# Substitutions in a nanobody against an SDR oxidoreductase

A methionine sits midway along a helix of our target, with charged residues and alanines around it and a strand alongside. What would you place against such a surface?

The target comes from an SDR family NAD(P)-dependent oxidoreductase of Enterobacteriaceae: MKLDLTGKVAVVSGSTSGIGQGIAAGLAKAGATVVVVGRKQRGVDDSMAAIATQTPTASLRGVVADLSTEDGVAALIAAVPT

The starting binder is a nanobody: QVQLQESGGGSVQPGGSLTLSCAASGYTSNIIFMGWFRQAPGKENEGVAAIYSSNGKKTYADSVKGRFTISRDNAKDTVYLRMNSLKPEDTAIYYCASLNRLTDPYDYKQYWGQGTQVTVSS

In silico complex, binder last:
Amino acid sequence: MKLDLTGKVAVVSGSTSGIGQGIAAGLAKAGATVVVVGRKQRGVDDSMAAIATQTPTASLRGVVADLSTEDGVAALIAAVPT
Amino acid sequence: QVQLQESGGGSVQPGGSLTLSCAASGYTSNIIFMGWFRQAPGKENEGVAAIYSSNGKKTYADSVKGRFTISRDNAKDTVYLRMNSLKPEDTAIYYCASLNRLTDPYDYKQYWGQGTQVTVSS
Repeated sequence: MKLDLTGKVAVVSGSTSGIGQGIAAGLAKAGATVVVVGRKQRGVDDSMAAIATQTPTASLRGVVADLSTEDGVAALIAAVPT
Repeated sequence: QVQLQESGGGSVQPGGSLTLSCAASGYTSNIIFMGWFRQAPGKENEGVAAIYSSNGKKTYADSVKGRFTISRDNAKDTVYLRMNSLKPEDTAIYYCASLNRLTDPYDYKQYWGQGTQVTVSS
């Protein structure tokens, strides 16, 4: 059975590594949009790079946000596709 | 959008050397990294080497560490992969790729070249 997650959204931390990066890449390969959130641009970009090396046609979004703040939560919400 | 053009592939005997190049053109100001991937027949696509635009960080697959070197021409949007001590296991199609942050402030997109064949045979 082929998993088809087109139209679904997965939110992952920019600090995800190892098995978590593999899961995110698998979700992206199945068609999900993967949204990476982290406090620093480098962390978001590094996580994007790790996912993108495994899933060449992935739908990827990234947001630099501090989720302990109202502005950070608002930024994440704005990054999630409708 | 970005176009990537690889060159430098070919055939070489084991122990030989090749240098691949990849020129990026188009909207290149938002490149996050450029790198090289390879796919051998019957195998999964694997990352070989990458160089990050923000700080020049270089990453390598364990299988190529000490033999391959990625570098960037600071005056151009061009990266190089110098491959030394080539082995038959290095035979693959090599792809240049980039990850770009798009002008939609949250979108990222991966771009790929057409690929260049590297063959290492005795």

Every structure and binding outcome here is computed rather than measured. Numbering runs sequentially along each chain, without an antibody scheme.

The binder's CDR1 and CDR2 loops meet the helix carrying the target's Met48, while CDR3 reaches both helix and strand. Each trial alters the baseline, meaning the best design so far.

## Tyrosine 52 to arginine, tyrosine 108 to valine

In CDR2, Tyr52 rests on the target's Asp46 and Ala49. In CDR3, Tyr108 hydrogen-bonds to the target's Gln41 and Asp45, lies against Met48, Leu60, Arg61 and Gly62, and pairs backbones with Leu60. Does replacing both make the binder stickier?

No, it is predicted to be less sticky. No reliable arrangement emerges, and we cannot apportion blame between the substitutions.

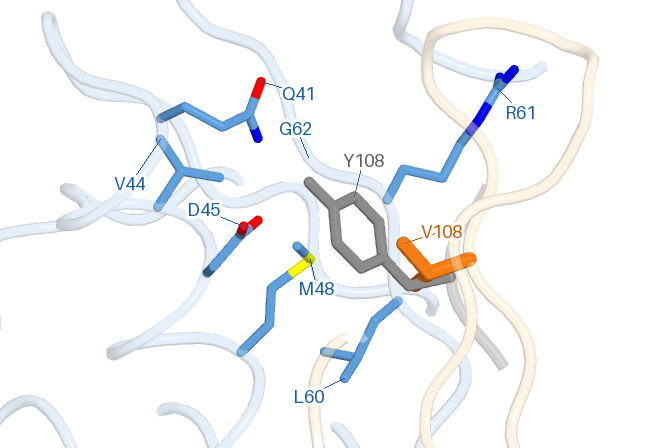
Tyrosine 108 (gray) to valine (orange), with target residues including Gln41, Asp45 and Met48 in blue. Throughout, dashed lines are the polar contacts of just the one model drawn; the discussion ignores those that don't recur across predictions.

## Asparagine 55 to glutamate

Asn55 in CDR2 grazes the target's Arg42. Imagine glutamate there: how would affinity compare?

Predicted affinity is roughly unchanged. Glu55 forms a salt bridge with that arginine, but the binder's Tyr52 loses contact with target Asp46, perhaps offsetting the gain.

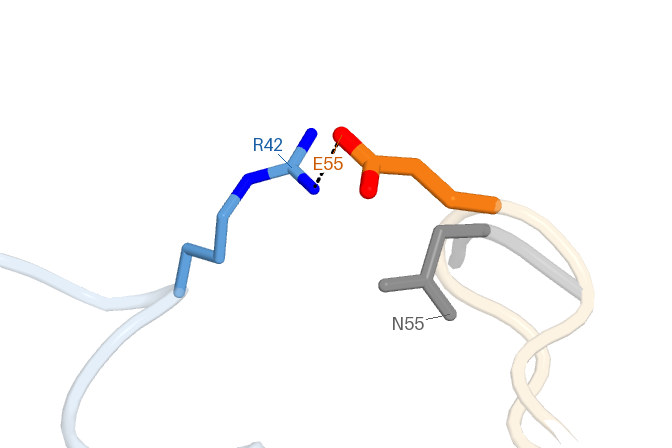
Asparagine 55 to glutamate beside target Arg42, with the old binder laid onto the new pose.

## Tyrosine 108 to tryptophan

The binder's Tyr108 links the target's helix and strand. Does a larger aromatic improve binding, or is it a liability?

It is a severe predicted liability, leaving the binder's placement uncertain. Tryptophan probably cannot reproduce tyrosine's fit and hydrogen bonds.

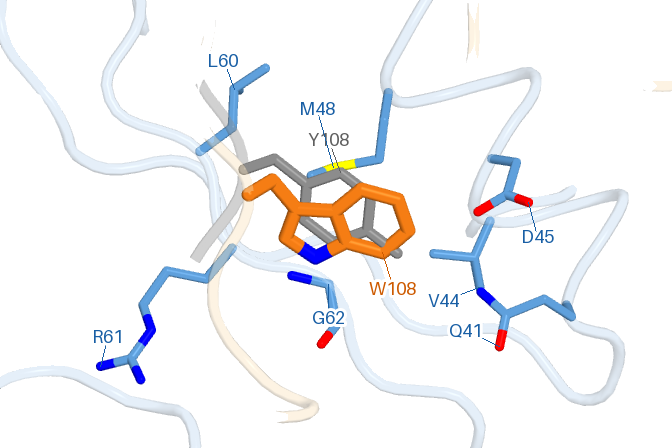
Tyrosine 108 to tryptophan near target Gln41, Asp45 and Met48.

## Tyrosine 52 to serine

Does trading Tyr52's ring, which covers the target's Asp46 and Ala49, for little serine make the binder stickier?

No, it is modelled as about equally sticky. Ser52 only brushes target Asp46, and the binder's Gln110 stops leaning on target Ala52. The ring seems dispensable.

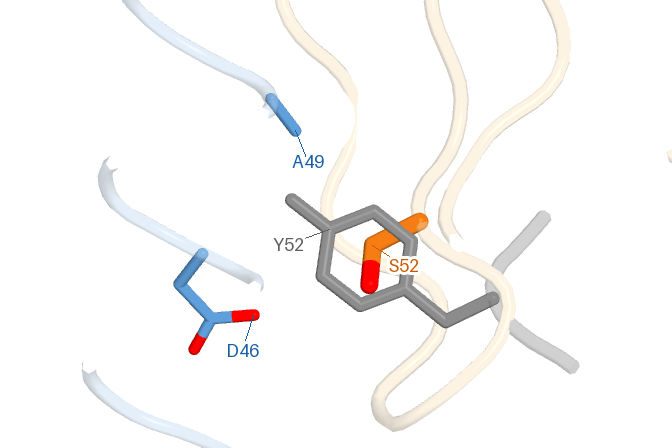
Tyrosine 52 to serine near target Asp46 and Ala49.

## Tyrosine 106 to tryptophan

Tyr106 in CDR3 touches the target's Arg61, Val63, Ala78 and Ala79, with a backbone hydrogen bond to Gly62. How would a tryptophan version compare?

Its computed affinity is comparable. Trp106 keeps all these partners except Val63, suggesting that either ring can cover this patch.

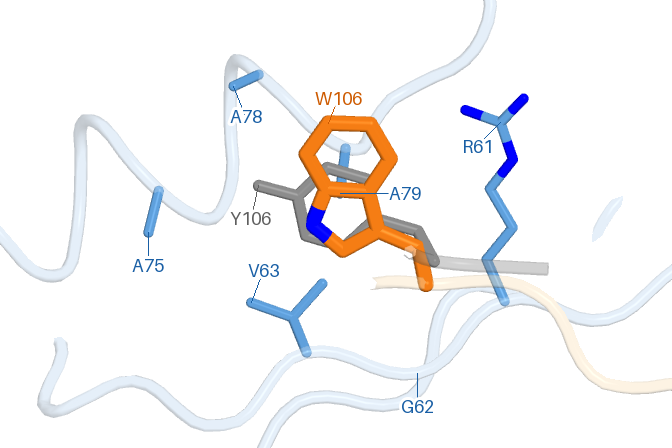
Tyrosine 106 to tryptophan near target Arg61, Val63, Ala78 and Ala79.

## Asparagine 55 to isoleucine

Asn55 scarcely reaches the target's Arg42. Is hydrophobic isoleucine a help or a liability?

Neither, the prediction says. Ile55 settles against that arginine, and the binder's Tyr52 gains a hydrogen bond to the backbone of target Ala50. Added contacts here apparently count for little.

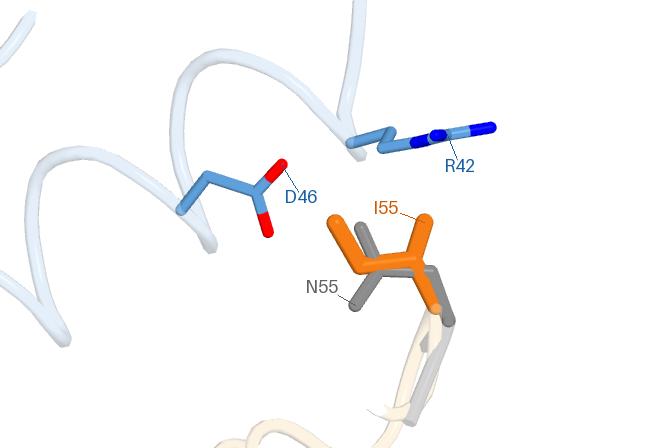
Asparagine 55 to isoleucine near target Arg42 and Asp46, with the old binder laid onto the new pose.

## Leucine 99 to tryptophan

Leu99 in CDR3 nestles against the target's Met48 and Ala52. Does tryptophan make the binder stickier?

No, it is predicted to be less sticky, with no dependable bound structure. The double ring may be too bulky so close to the helix.

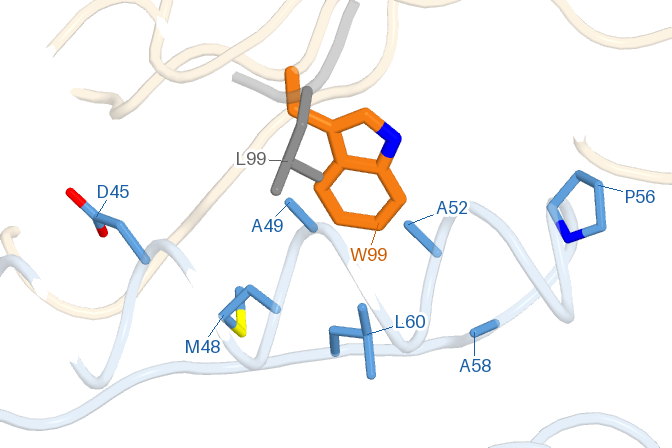
Leucine 99 to tryptophan near target Met48 and Ala52.

## Isoleucine 32 to alanine

Ile32 in CDR1 leans on the target's Asp45. Imagine trimming it to alanine: what happens to affinity?

Predicted affinity falls, and the binder's position becomes unclear. A lone methyl group probably leaves too much space unfilled.

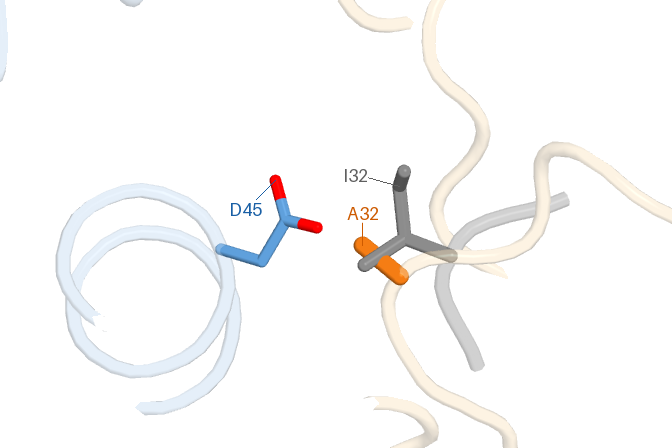
Isoleucine 32 to alanine beside target Asp45.

## Tyrosine 52 to asparagine, tyrosine 108 to arginine

The binder's Tyr52 touches target Asp46 and Ala49, and its Tyr108 hydrogen-bonds to target Gln41 and Asp45. Does this pair, bringing positive charge toward the aspartates, help or hurt?

It hurts predicted binding badly, and no convincing complex forms. Whatever attraction arginine offers apparently cannot make up for the lost tyrosines.

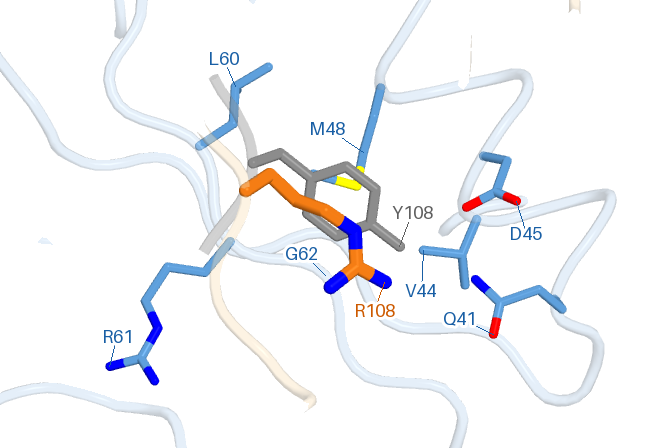
Tyrosine 108 to arginine near target Gln41, Asp45 and Arg61.

## Glutamine 110 to methionine

Gln110 in CDR3 touches the target's Ala52 and hydrogen-bonds to its backbone. Does methionine make the binder stickier?

Yes, it is predicted to be stickier, and this becomes the baseline. Met110 gives up the hydrogen bond but spans the target's Ala52 and Pro56, a nonpolar patch that plausibly prefers a flexible, oily partner.

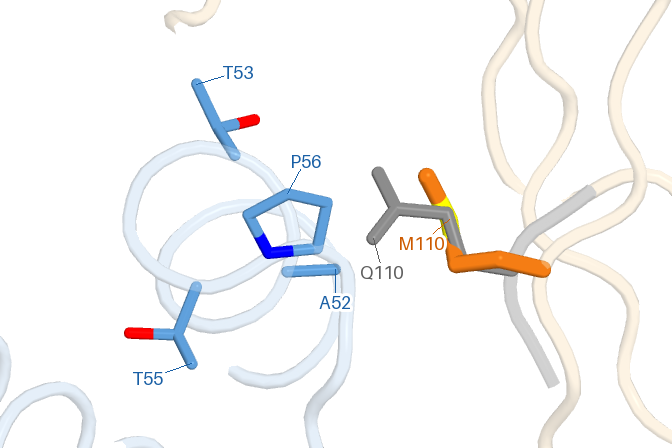
Glutamine 110 to methionine near target Ala52 and Pro56.

## Tyrosine 52 to tryptophan, tyrosine 108 to asparagine

Imagine enlarging Tyr52, beside target Asp46 and Ala49, while shrinking Tyr108, between the target's helix and strand. How would affinity compare?

Computed affinity is far lower, with no trustworthy placement. Asparagine may be too short to bridge the site, though this pair does not isolate it.

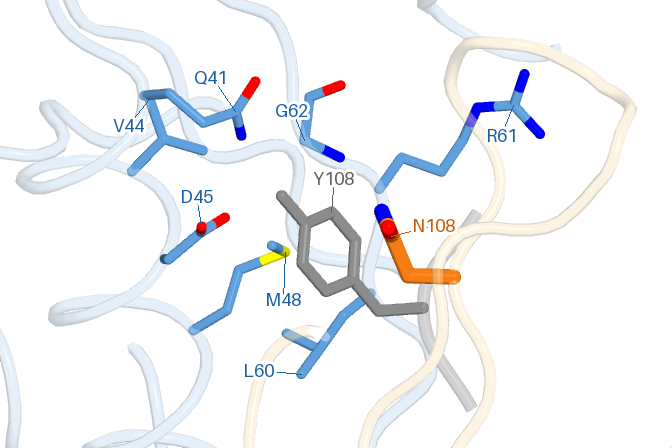
Tyrosine 108 to asparagine near target Gln41, Asp45 and Met48.

## Tyrosine 52 to leucine

Does leucine improve on Tyr52 against the target's Asp46 and Ala49, or is it a liability?

It is neutral in the prediction. Leu52 merely skims both residues. As serine is also tolerated, position 108 looks the likelier cause of the paired losses.

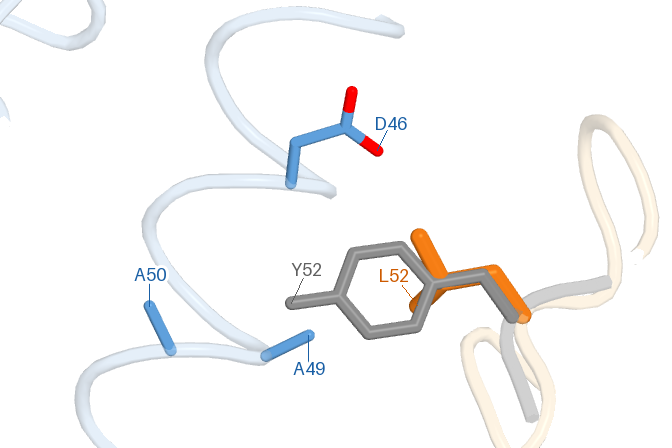
Tyrosine 52 to leucine near target Asp46, Ala49 and Ala50.

## Isoleucine 32 to valine, phenylalanine 33 to valine

In the baseline's CDR1, Ile32 touches target Asp45 and Phe33 touches target Ala49. Do two valines make the binder stickier?

Yes, it is modelled as stickier, and both join the baseline. The valines keep those contacts, while the binder's Ser54 gains a hydrogen bond to target Asp46. Smaller side chains may let the loops settle closer, but neither substitution can be credited alone.

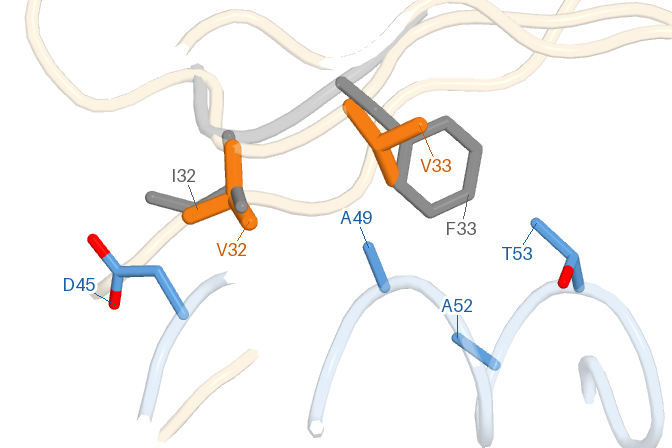
Isoleucine 32 and phenylalanine 33 to valine near target Asp45 and Ala49.

## Tyrosine 108 to glutamate

Tyr108 still hydrogen-bonds to the target's Gln41, Asp45 and Leu60 backbone, and rests on Met48 and Arg61. How would a glutamate version compare?

Its predicted affinity is far lower, and its pose is unresolved. Losing the ring while putting negative charge beside an aspartate is the likely cost.

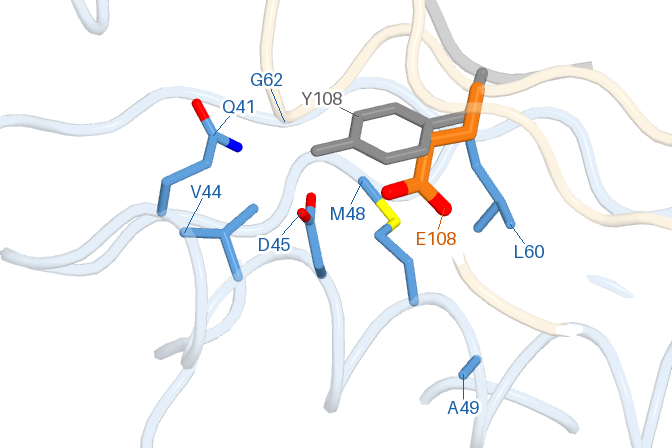
Tyrosine 108 to glutamate near target Gln41, Asp45 and Met48, with the variant laid onto the earlier pose.

## Tyrosine 108 to tryptophan on the current baseline

With the binder's Val32, Val33 and Met110 in place, does tryptophan improve on Tyr108's bridge from helix to strand, or is it a liability?

It remains a large predicted liability. Trp108 touches the target's Val44, Met48 and Gly62 but makes none of tyrosine's hydrogen bonds. The binder's Ser54 also loses target Arg42 and Asp46, and its Tyr106 slips off target Arg61. The extra bulk seems to disturb the wider interface.

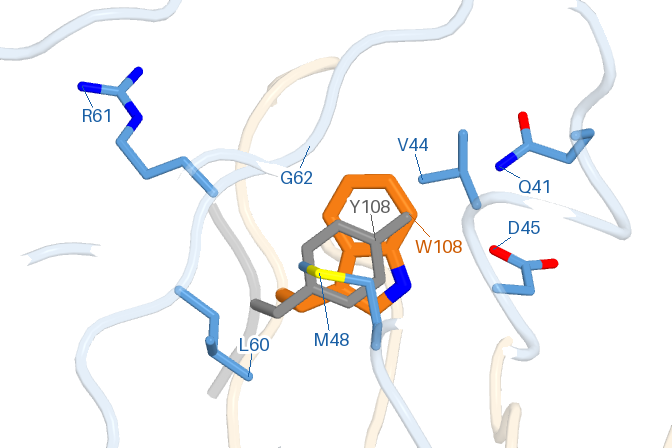
Tyrosine 108 to tryptophan near target Val44, Met48 and Gly62.

## Tyrosine 108 to leucine

Tyr108 meets both the target's oily Met48 and its polar Gln41 and Asp45. Does purely hydrophobic leucine make the binder stickier?

No, it is predicted to be far less sticky, with no clear docking position. Hydrophobicity alone appears insufficient without tyrosine's reach and hydroxyl.

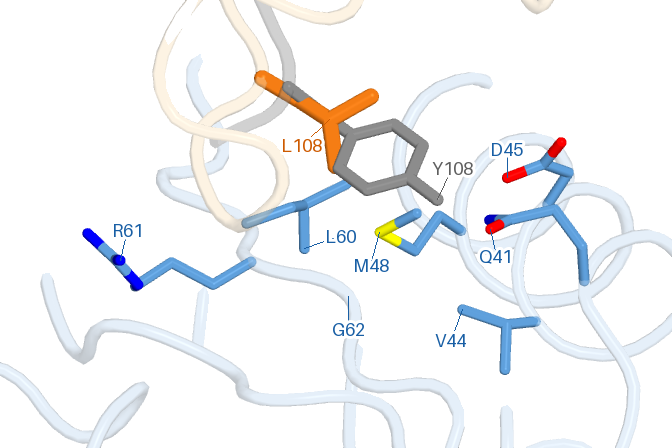
Tyrosine 108 to leucine near target Gln41, Asp45 and Met48.

## Lysine 58 to threonine

Lys58 in CDR2 has no lasting contact with the target. Imagine threonine instead: would affinity move?

Computed affinity stays about level. Thr58 also finds no steady partner, which probably explains the indifference.

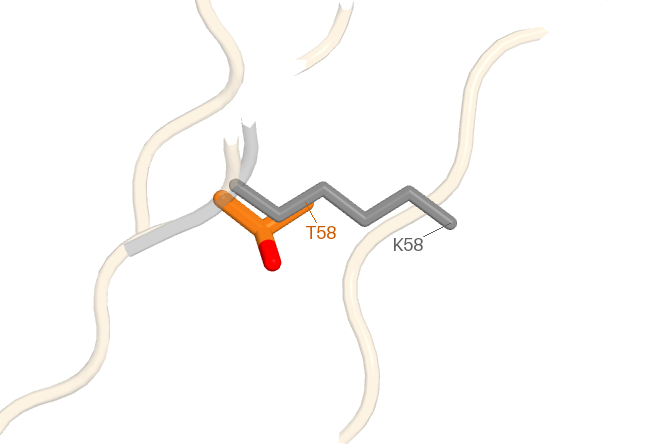
Lysine 58 to threonine, with no target residue close enough to draw.

## Tyrosine 106 to lysine, aspartate 107 to tryptophan

In CDR3, Tyr106 covers the target's Arg61, Val63, Ala78 and Ala79, while the binder's Asp107 forms a salt bridge with that arginine. Does replacing both help or hurt?

It hurts predicted binding. Lys106 retains target Arg61, Ala79 and the backbone bond to Gly62, and Trp107 lies against target Leu60 and Arg61. The salt bridge disappears, and the binder's Tyr108 loses the arginine too. Lost charge pairing, thinner coverage or both could be responsible.

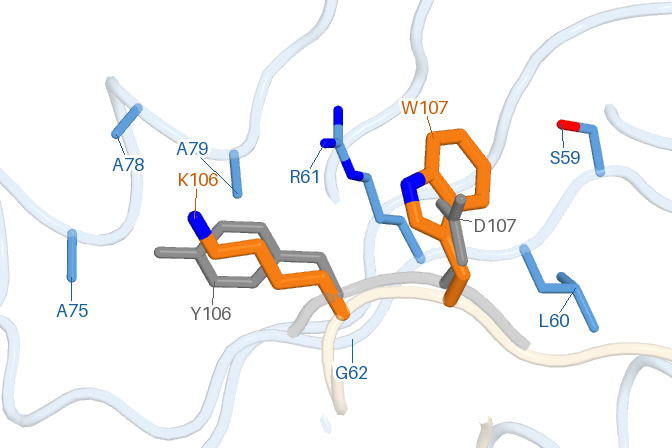
Tyrosine 106 to lysine and aspartate 107 to tryptophan near target Leu60, Arg61 and Ala79.

## Proline 105 to serine

Pro105 in CDR3 just grazes the target's Gly62. Does serine make the binder stickier?

Yes, it is predicted to be stickier, and serine joins the baseline. Ser105 has no consistent target contact, so contacts do not explain the gain. Removing proline's constraint might let the loop lie more comfortably along the strand.

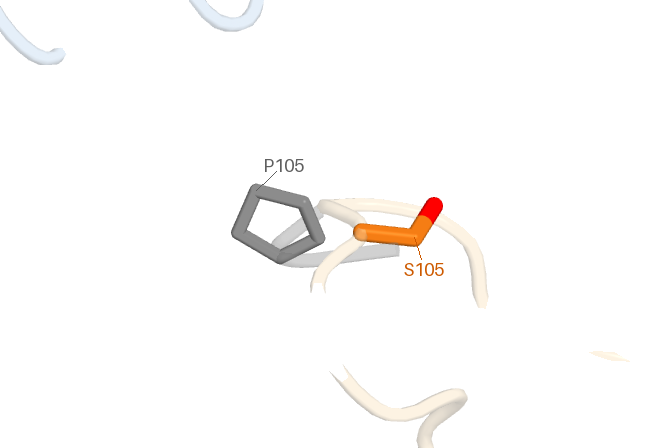
Proline 105 to serine, with no target residue close enough to draw.

## What does this target want?

The best design combines isoleucine 32 to valine, phenylalanine 33 to valine, proline 105 to serine and glutamine 110 to methionine. It is predicted to bind far better than the starting nanobody, with a confidently modelled interface.

Its sequence is: QVQLQESGGGSVQPGGSLTLSCAASGYTSNIVVMGWFRQAPGKENEGVAAIYSSNGKKTYADSVKGRFTISRDNAKDTVYLRMNSLKPEDTAIYYCASLNRLTDSYDYKMYWGQGTQVTVSS

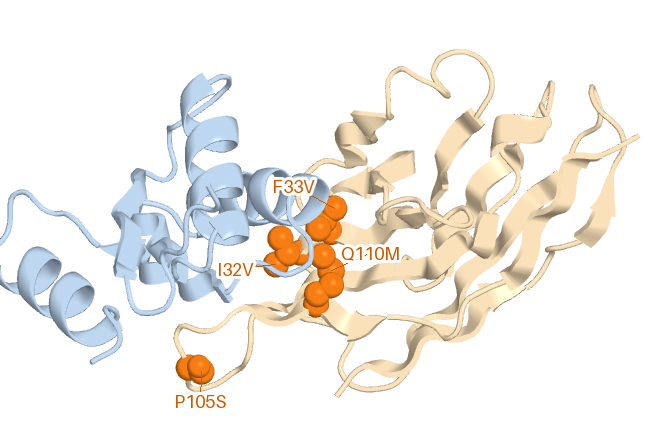
The final complex, with the target pale blue, the binder pale orange and the substituted side chains as orange spheres.

Above all, the predictions favor tyrosine at binder position 108, with its ring on target Met48 and hydrogen bonds to target Gln41 and Asp45. Along the strand, they favor an aromatic at binder position 106 together with Asp107 facing target Arg61, preceded by serine rather than proline.

Along the helix, they favor moderately sized hydrophobic side chains on the binder: the Val32 and Val33 pair, Leu99, and Met110 reaching toward target Pro56. Binder positions 52, 55 and 58 tolerate the single substitutions tried, without benefit. The final model also has salt bridges from binder Arg101 to target Asp45 and from binder Glu44 to target Lys29, though no trial tests them.

In the binder, the predictions argue against replacing Tyr108, putting tryptophan at 99, trimming 32 to alanine, or combining lysine at 106 with tryptophan at 107.